# Designing a minibinder against rubredoxin

Target, bacterial rubredoxin: MNQSTNETGTLRKWMCVVCGFIYEEALGLPDEGIEPGTRWADVPDTWTCPDCGATKEDFEMIEID

Starting minibinder: SREREFERAIELITLLVQLRVLLDRARAKGESEREIRRIERHFEETAREAVRLLRRMDYRRVRREIERKFGRSARMMRYVEEVFRVLEELLNQ

Backbone model:
Amino acid sequence: MNQSTNETGTLRKWMCVVCGFIYEEALGLPDEGIEPGTRWADVPDTWTCPDCGATKEDFEMIEID
Amino acid sequence: SREREFERAIELITLLVQLRVLLDRARAKGESEREIRRIERHFEETAREAVRLLRRMDYRRVRREIERKFGRSARMMRYVEEVFRVLEELLNQ
């Protein structure tokens, strides 16, 4: 089981608190030009939730394990 | 400190809401029983820790903060209500 002990460790999931959309770092969003493996910090600050339009400030990391 | 405990309670309950969303998504996708049980176990463990903190603080303040965080969506608020129903049941034991 992987633990997140630094930014280069376990790929994470981030959930929109407005609508429940999940950004999975492992999958990226290739149709939007965000490649698999793109860490949340590297997702452009201008990106918005595709389901509801919320900005990155409304996302929370899912702290599993 | 009491403020650090408040922040921790908010983190745990946020995770509880997130785990309910993840559980529903896992079931809808037909994930394995092992994966479903893993999420359920994490929810149970997290709920027990959250209850330990809630016994020592202002429950209404905690609930208001969670409702502020998730309250723009009726869908997310239904998860919040379910989570607090579980927590209230545990607090009454």

All structures and binding effects described here are computed predictions, not measurements.

## L22W

Problem: The reference, the best design so far, is initially the starting sequence. Its Leu22, in helix 1, rests against target Ile62. Is L22W predicted to improve binding, or is it a liability?

Solution: Neither; it is about neutral, and Leu22 stays. Trp22 keeps the contact and also reaches target Lys13 and Ile22, so covering more surface need not help.

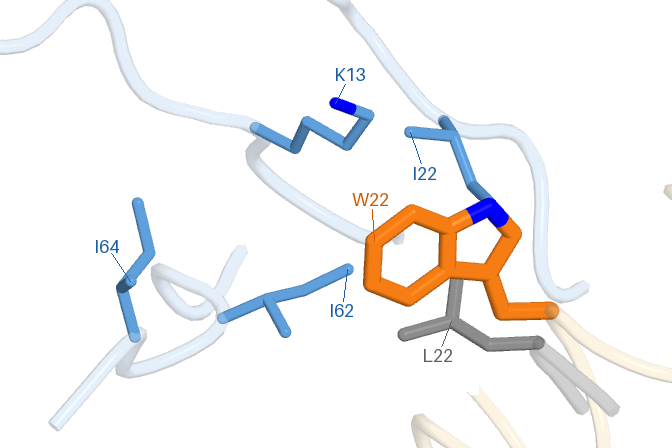
L22W, with the old side chain gray, the new one orange, and target Lys13, Ile22, Ile62 and Ile64 blue. Dashes in these pictures mark polar contacts in a single prediction; the text counts only contacts that most of the models share.

## L22F

Problem: Phenylalanine replaces the same leucine beside target Ile62. Is L22F positive, negative, or null for predicted affinity?

Solution: Negative, most likely. No reliable bound structure emerges. Bulk alone is an unlikely cause, since the larger tryptophan is tolerated.

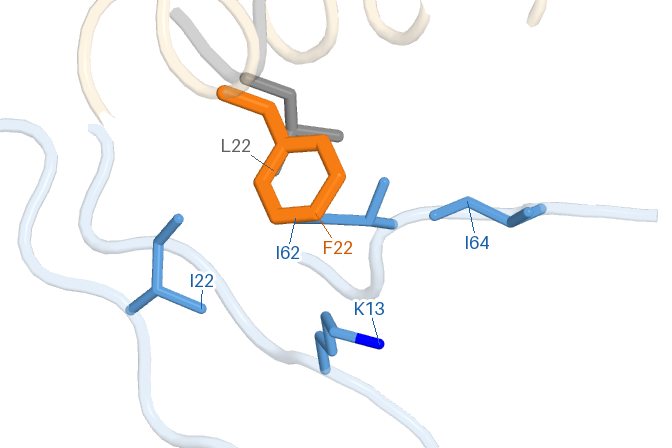
L22F with target Lys13, Ile22, Ile62 and Ile64.

## E11K, I36L and R60E

Problem: Binder Glu11, Ile36 and Arg60, in helices 1, 2 and 3 respectively, make no lasting target contact. Would you expect E11K, I36L and R60E to help the binder engage?

Solution: Yes, they should help, and this variant becomes the reference. Lys11 just grazes target Glu63, while the other two still lack stable contacts. This hardly explains the gain, and no single substitution can take the credit.

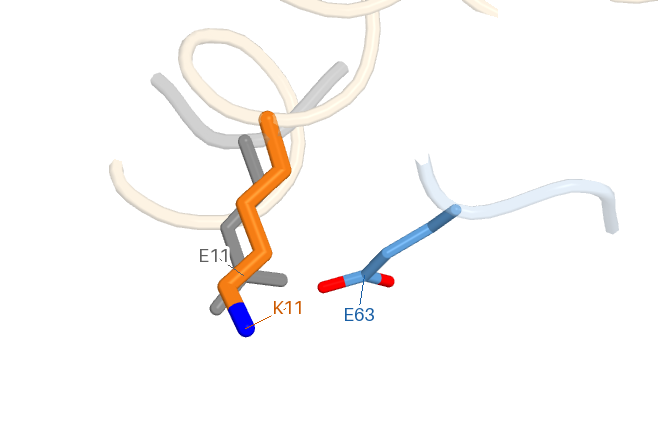
E11K with target Glu63.

## Q18A

Problem: Binder Gln18, in helix 1, lies against target Met15 and Ile62 and hydrogen-bonds to the target backbone at Glu60 and Met61. Does Q18A raise predicted binding?

Solution: It doesn't; it lowers it. Ala18 still touches both hydrophobic residues, but its methyl group cannot make the hydrogen bonds, which probably explains the loss. Binder Val21, Leu22 and Arg25 also lose packing contacts.

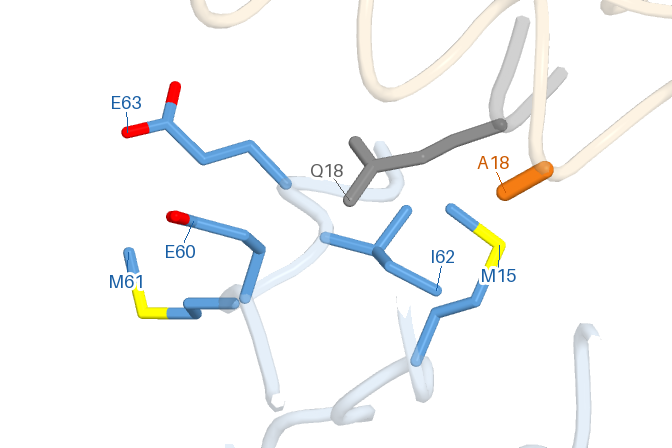
Q18A with target Met15, Glu60, Met61 and Ile62.

## M76H

Problem: Binder Met76, in helix 4, sits against target Cys19 and Gly20. Is M76H predicted to improve on the reference?

Solution: No, it is a large step backward, and the binder cannot be placed with confidence. A rigid, polar ring may be a poor replacement for a flexible, nonpolar chain here.

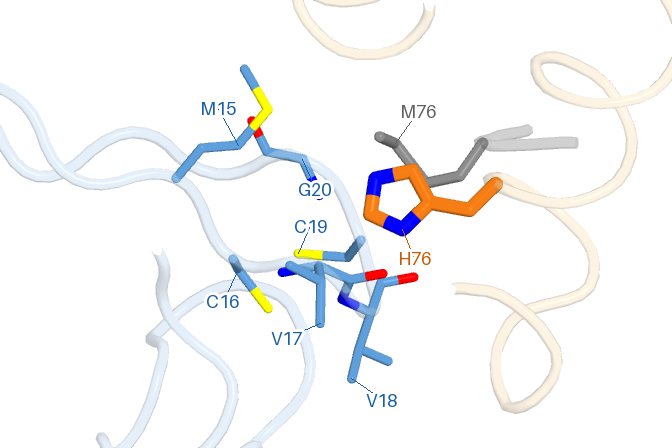
M76H with the target stretch from Met15 to Gly20.

## L15A, L22I and R25N

Problem: In binder helix 1, Leu15 touches target Glu63, and Leu22 touches target Ile22 and Ile62. Binder Arg25 meets target Ile22 and forms a salt bridge with target Glu24. Are L15A, L22I and R25N predicted to improve binding, or are they a liability?

Solution: Together they are a liability. Ala15 meets target Ile64, but the new residues at 22 and 25 only brush the target. Binder Gln18 also loses its hydrogen bond to target Glu60. Looser seating of helix 1 may be responsible, though no substitution is isolated.

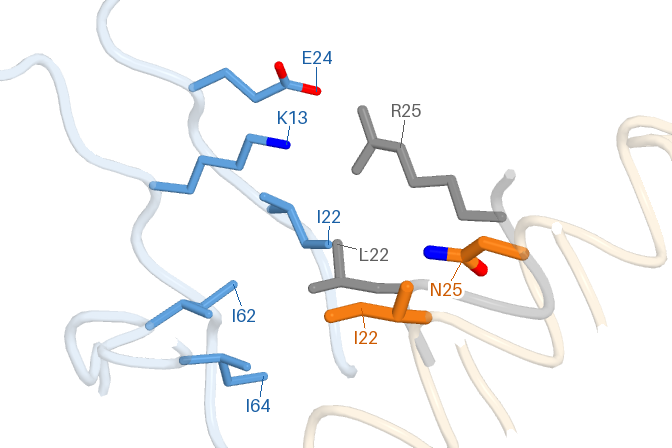
L22I and R25N with target Ile22, Glu24, Ile62 and Ile64.

## R25A, R75M and M76V

Problem: Binder Arg25 contacts target Ile22 and Glu24. In helix 4, Arg75 hydrogen-bonds to the backbone of target Cys19, and Met76 covers target Cys19 and Gly20. Are R25A, R75M and M76V together positive, negative, or null for predicted affinity?

Solution: Negative, most likely. Ala25 scarcely reaches target Ile22. Met75 and Val76 both touch target Cys19, but the former loses the hydrogen bond and the latter misses Gly20. A poorer fit there is plausible, but blame cannot be divided.

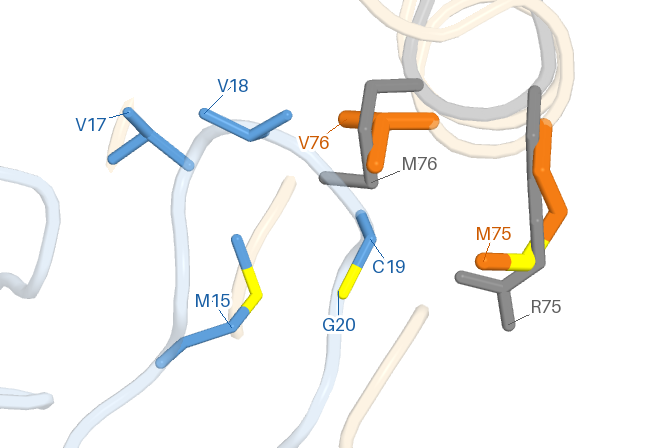
M76V and R75M with target Val18, Cys19 and Gly20.

## E7A, Q18A and R55K

Problem: Binder Glu7 in helix 1 and Arg55 in helix 2 have no regular target partner, while Gln18 bonds to the backbone of target Glu60 and Met61. Would you expect E7A, Q18A and R55K to help engagement?

Solution: No, they should hinder it greatly. Ala18 again keeps its packing without the hydrogen bonds, and binder Arg25 leaves target Ile22 and pairs with target Asp51. The contacts do not clearly explain why the drop exceeds that of Q18A alone.

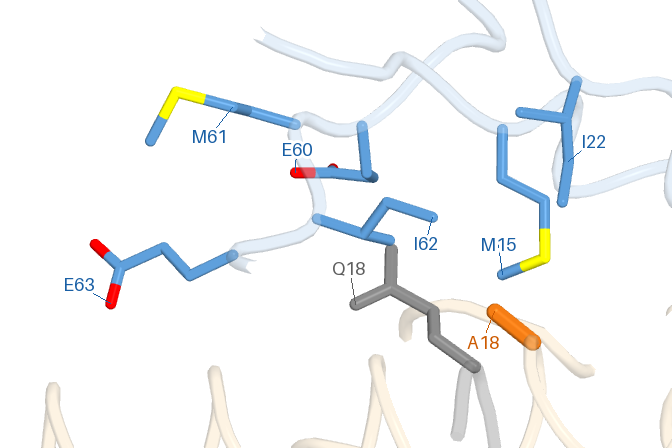
Q18A with target Met15, Ile22, Glu60, Met61 and Ile62.

## S73L

Problem: Ser73, in a binder loop, hydrogen-bonds to the backbone of target Val18. Does S73L raise predicted binding?

Solution: It doesn't; modelled binding is about flat, and Ser73 stays. Leu73 leans on target Val18 and Cys19, so new packing may offset the lost bond.

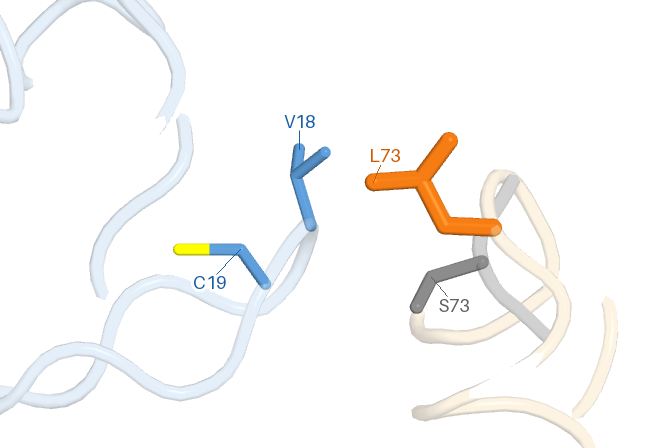
S73L with target Val18 and Cys19.

## Q18I

Problem: Binder Gln18 touches target Met15 and Ile62 and bonds to the nearby target backbone. Is Q18I predicted to improve on the reference?

Solution: No, it is a major step backward, with no dependable binding arrangement. Like alanine, isoleucine lacks the hydrogen-bonding amide, and its branched shape may fit poorly as well.

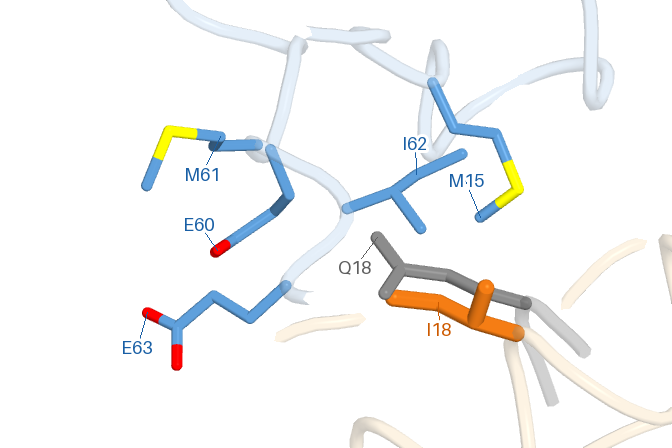
Q18I with target Met15, Glu60, Met61 and Ile62.

## M76F

Problem: Binder Met76 rests on target Cys19 and Gly20. Is M76F predicted to improve binding, or is it a liability?

Solution: It is a severe liability. Phe76 adds contacts with target Met15, Val17 and Val18, but binder Leu22, Arg25 and His42 lose target Ile62, Ile22 and Ile64, respectively. The ring may shift the whole binder. Together with M76H, this suggests the site suits a slender, flexible chain.

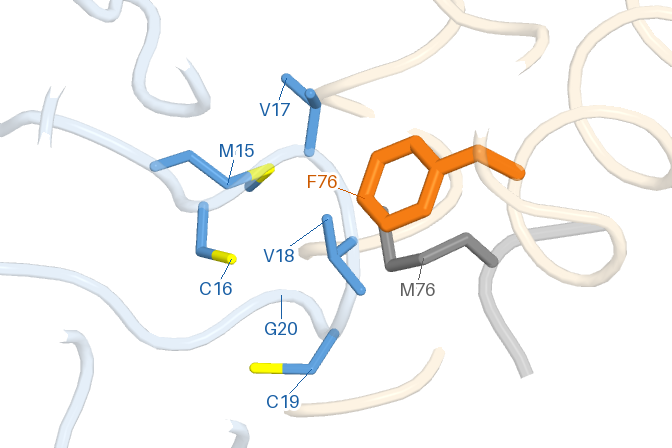
M76F with the target stretch from Met15 to Gly20.

## K29Y

Problem: Binder Lys29, in helix 1, forms a salt bridge with target Glu24. Is K29Y positive, negative, or null for predicted affinity?

Solution: Null, most likely, and Lys29 stays. Tyr29 finds no stable partner on the target, suggesting that the bridge contributes little in this design.

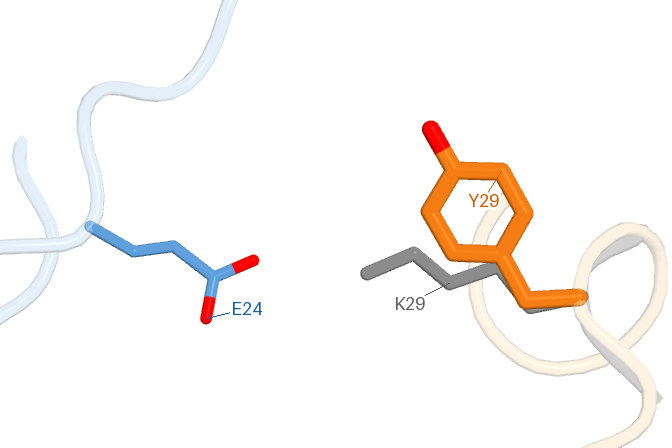
K29Y with target Glu24.

## V21Y

Problem: Binder Val21, in helix 1, lies against target Met15. Would you expect V21Y to help the binder engage?

Solution: No, it should strongly hinder engagement. Tyr21 keeps target Met15, touches target Gly20 and bonds to its backbone. However, binder Met76 loses target Cys19 and Gly20, and binder Arg25 loses target Ile22. The large ring probably crowds out its neighbors.

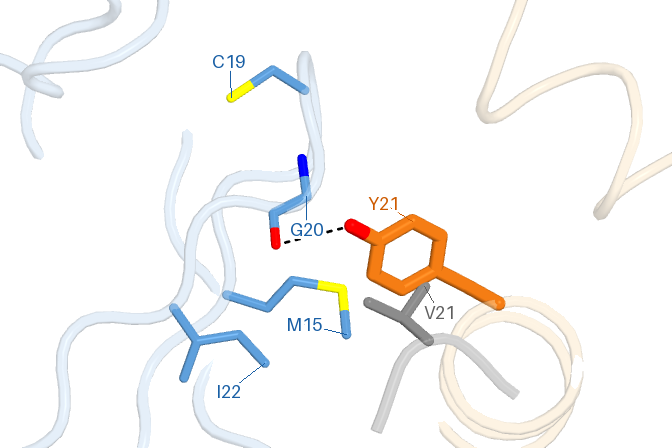
V21Y with target Met15, Cys19, Gly20 and Ile22.

## R25E

Problem: Binder Arg25 lies on target Ile22 and pairs with target Glu24. Does the charge reversal R25E raise predicted binding?

Solution: It does, and this variant becomes the reference. Glu25 only skims target Gly20 and Ile22, while binder Arg72 gains packing against target Val18. The old salt bridge appears dispensable, but the contacts offer no clear reason for the gain.

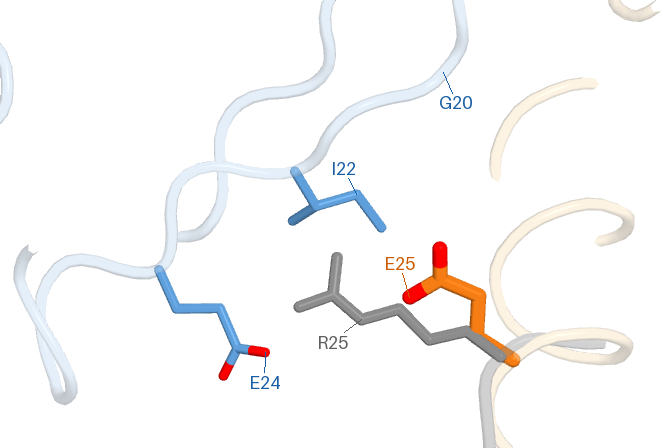
R25E with target Gly20, Ile22 and Glu24.

## Q18E, L22M and F70V

Problem: Binder Gln18 bonds to the backbone of target Glu60 and Met61, and binder Leu22 touches target Ile22 and Ile62. Phe70, in binder helix 3, meets target Val17. Is the Q18E, L22M and F70V variant predicted to improve on the reference?

Solution: No, it falls far behind. Met22 keeps only target Ile62, and Val70 still meets target Val17. Glu18 retains its packing but loses the backbone bonds and puts a negative charge near target Glu60. Both effects could contribute, although Q18E is not tested alone.

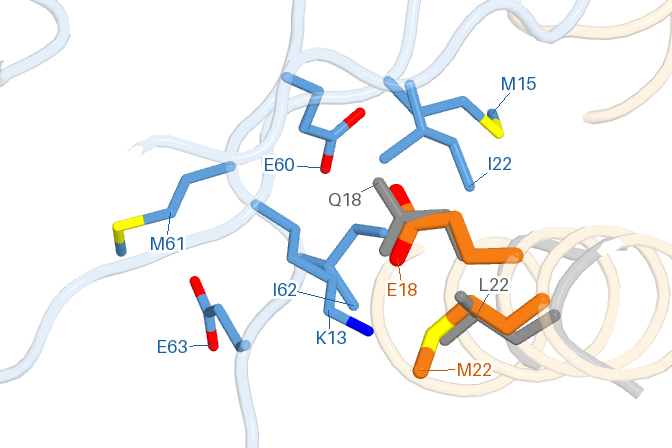
Q18E and L22M with target Met15, Ile22, Glu60, Met61 and Ile62.

## K11I

Problem: In the current reference, Lys11 of helix 1 has no persistent target contact. Is K11I predicted to improve binding, or is it a liability?

Solution: It is a liability. Ile11 has no such contact either, so contacts do not explain the result. Lysine may offer longer-range attraction to this acidic target.

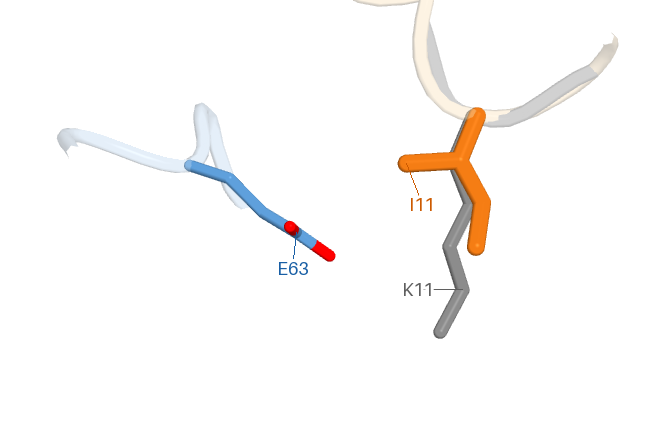
K11I with target Glu63.

## H42K

Problem: Binder His42, in helix 2, rests against target Ile64. Is H42K positive, negative, or null for predicted affinity?

Solution: Positive, most likely, and this variant becomes the reference. Lys42 forms a salt bridge with target Asp65, while binder Leu19 takes up the packing against target Ile64. The gain probably comes from adding a charge pair while keeping that hydrophobic residue covered.

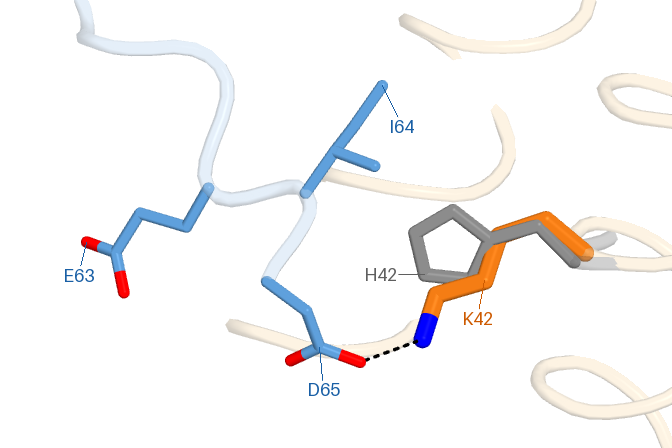
H42K with target Glu63, Ile64 and Asp65.

## L19T, F70K and R75W

Problem: Binder Leu19, in helix 1, touches target Ile64, and binder Phe70 touches target Val17. Binder Arg75 bonds to the backbone of target Cys19. Would you expect L19T, F70K and R75W to help engagement?

Solution: No, they should hinder it severely. No trustworthy complex emerges, so the new contacts are unknown. Making two hydrophobic contact residues polar and replacing a backbone-bonding arginine could each contribute.

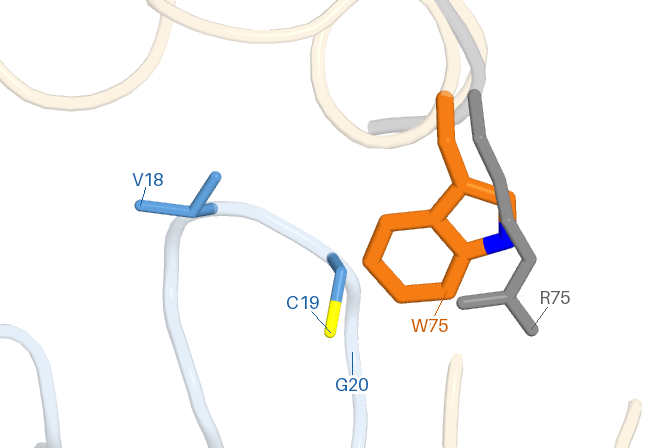
R75W with target Val18, Cys19 and Gly20.

## The design with E11K, R25E, I36L, H42K and R60E

The best design overall carries these five substitutions and is predicted to bind far better than the start, with a confidently modelled interface.

Final sequence: SREREFERAIKLITLLVQLRVLLDEARAKGESERELRRIERKFEETAREAVRLLRRMDYERVRREIERKFGRSARMMRYVEEVFRVLEELLNQ

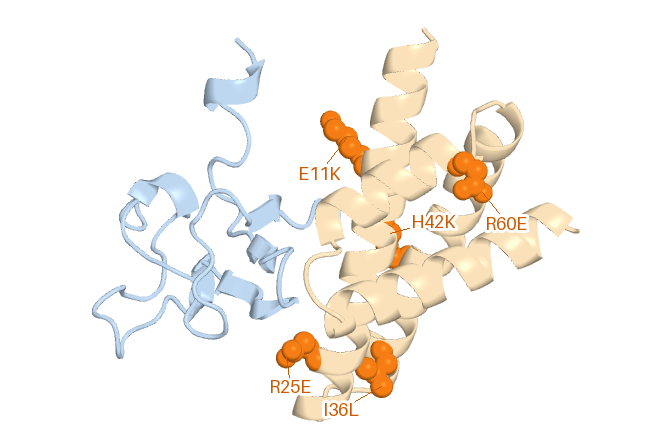
The final complex, with the target pale blue, the binder pale orange, and side chains that differ from the start as orange spheres.

## What this target wants from a binder

The predictions favor glutamine at binder position 18, where it combines packing against target Met15 and Ile62 with backbone hydrogen bonds to target Glu60 and Met61. They also favor a compact valine at 21 against target Met15 and a flexible methionine at 76 over target Cys19 and Gly20.

Around this center, the favored design sets hydrophobic Leu19 and Phe70 against target Ile64 and Val17, while its Ser73 and Arg75 bond to the backbone of target Val18 and Cys19. Its positive Lys42, Lys69 and Arg72 pair with target Asp65, Glu60 and Asp58, though of these three only position 42 is tested. Positive charge is not preferred everywhere: lysine beats isoleucine at binder position 11, but glutamate beats arginine at 25. Positions 29 and 73 tolerate the replacements tried, and 22 accepts tryptophan but not phenylalanine.

The predictions argue against removing the amide at binder position 18 or placing rings at 21 or 76. Extra contacts from a larger side chain appear to be a poor trade when neighboring residues lose their hold.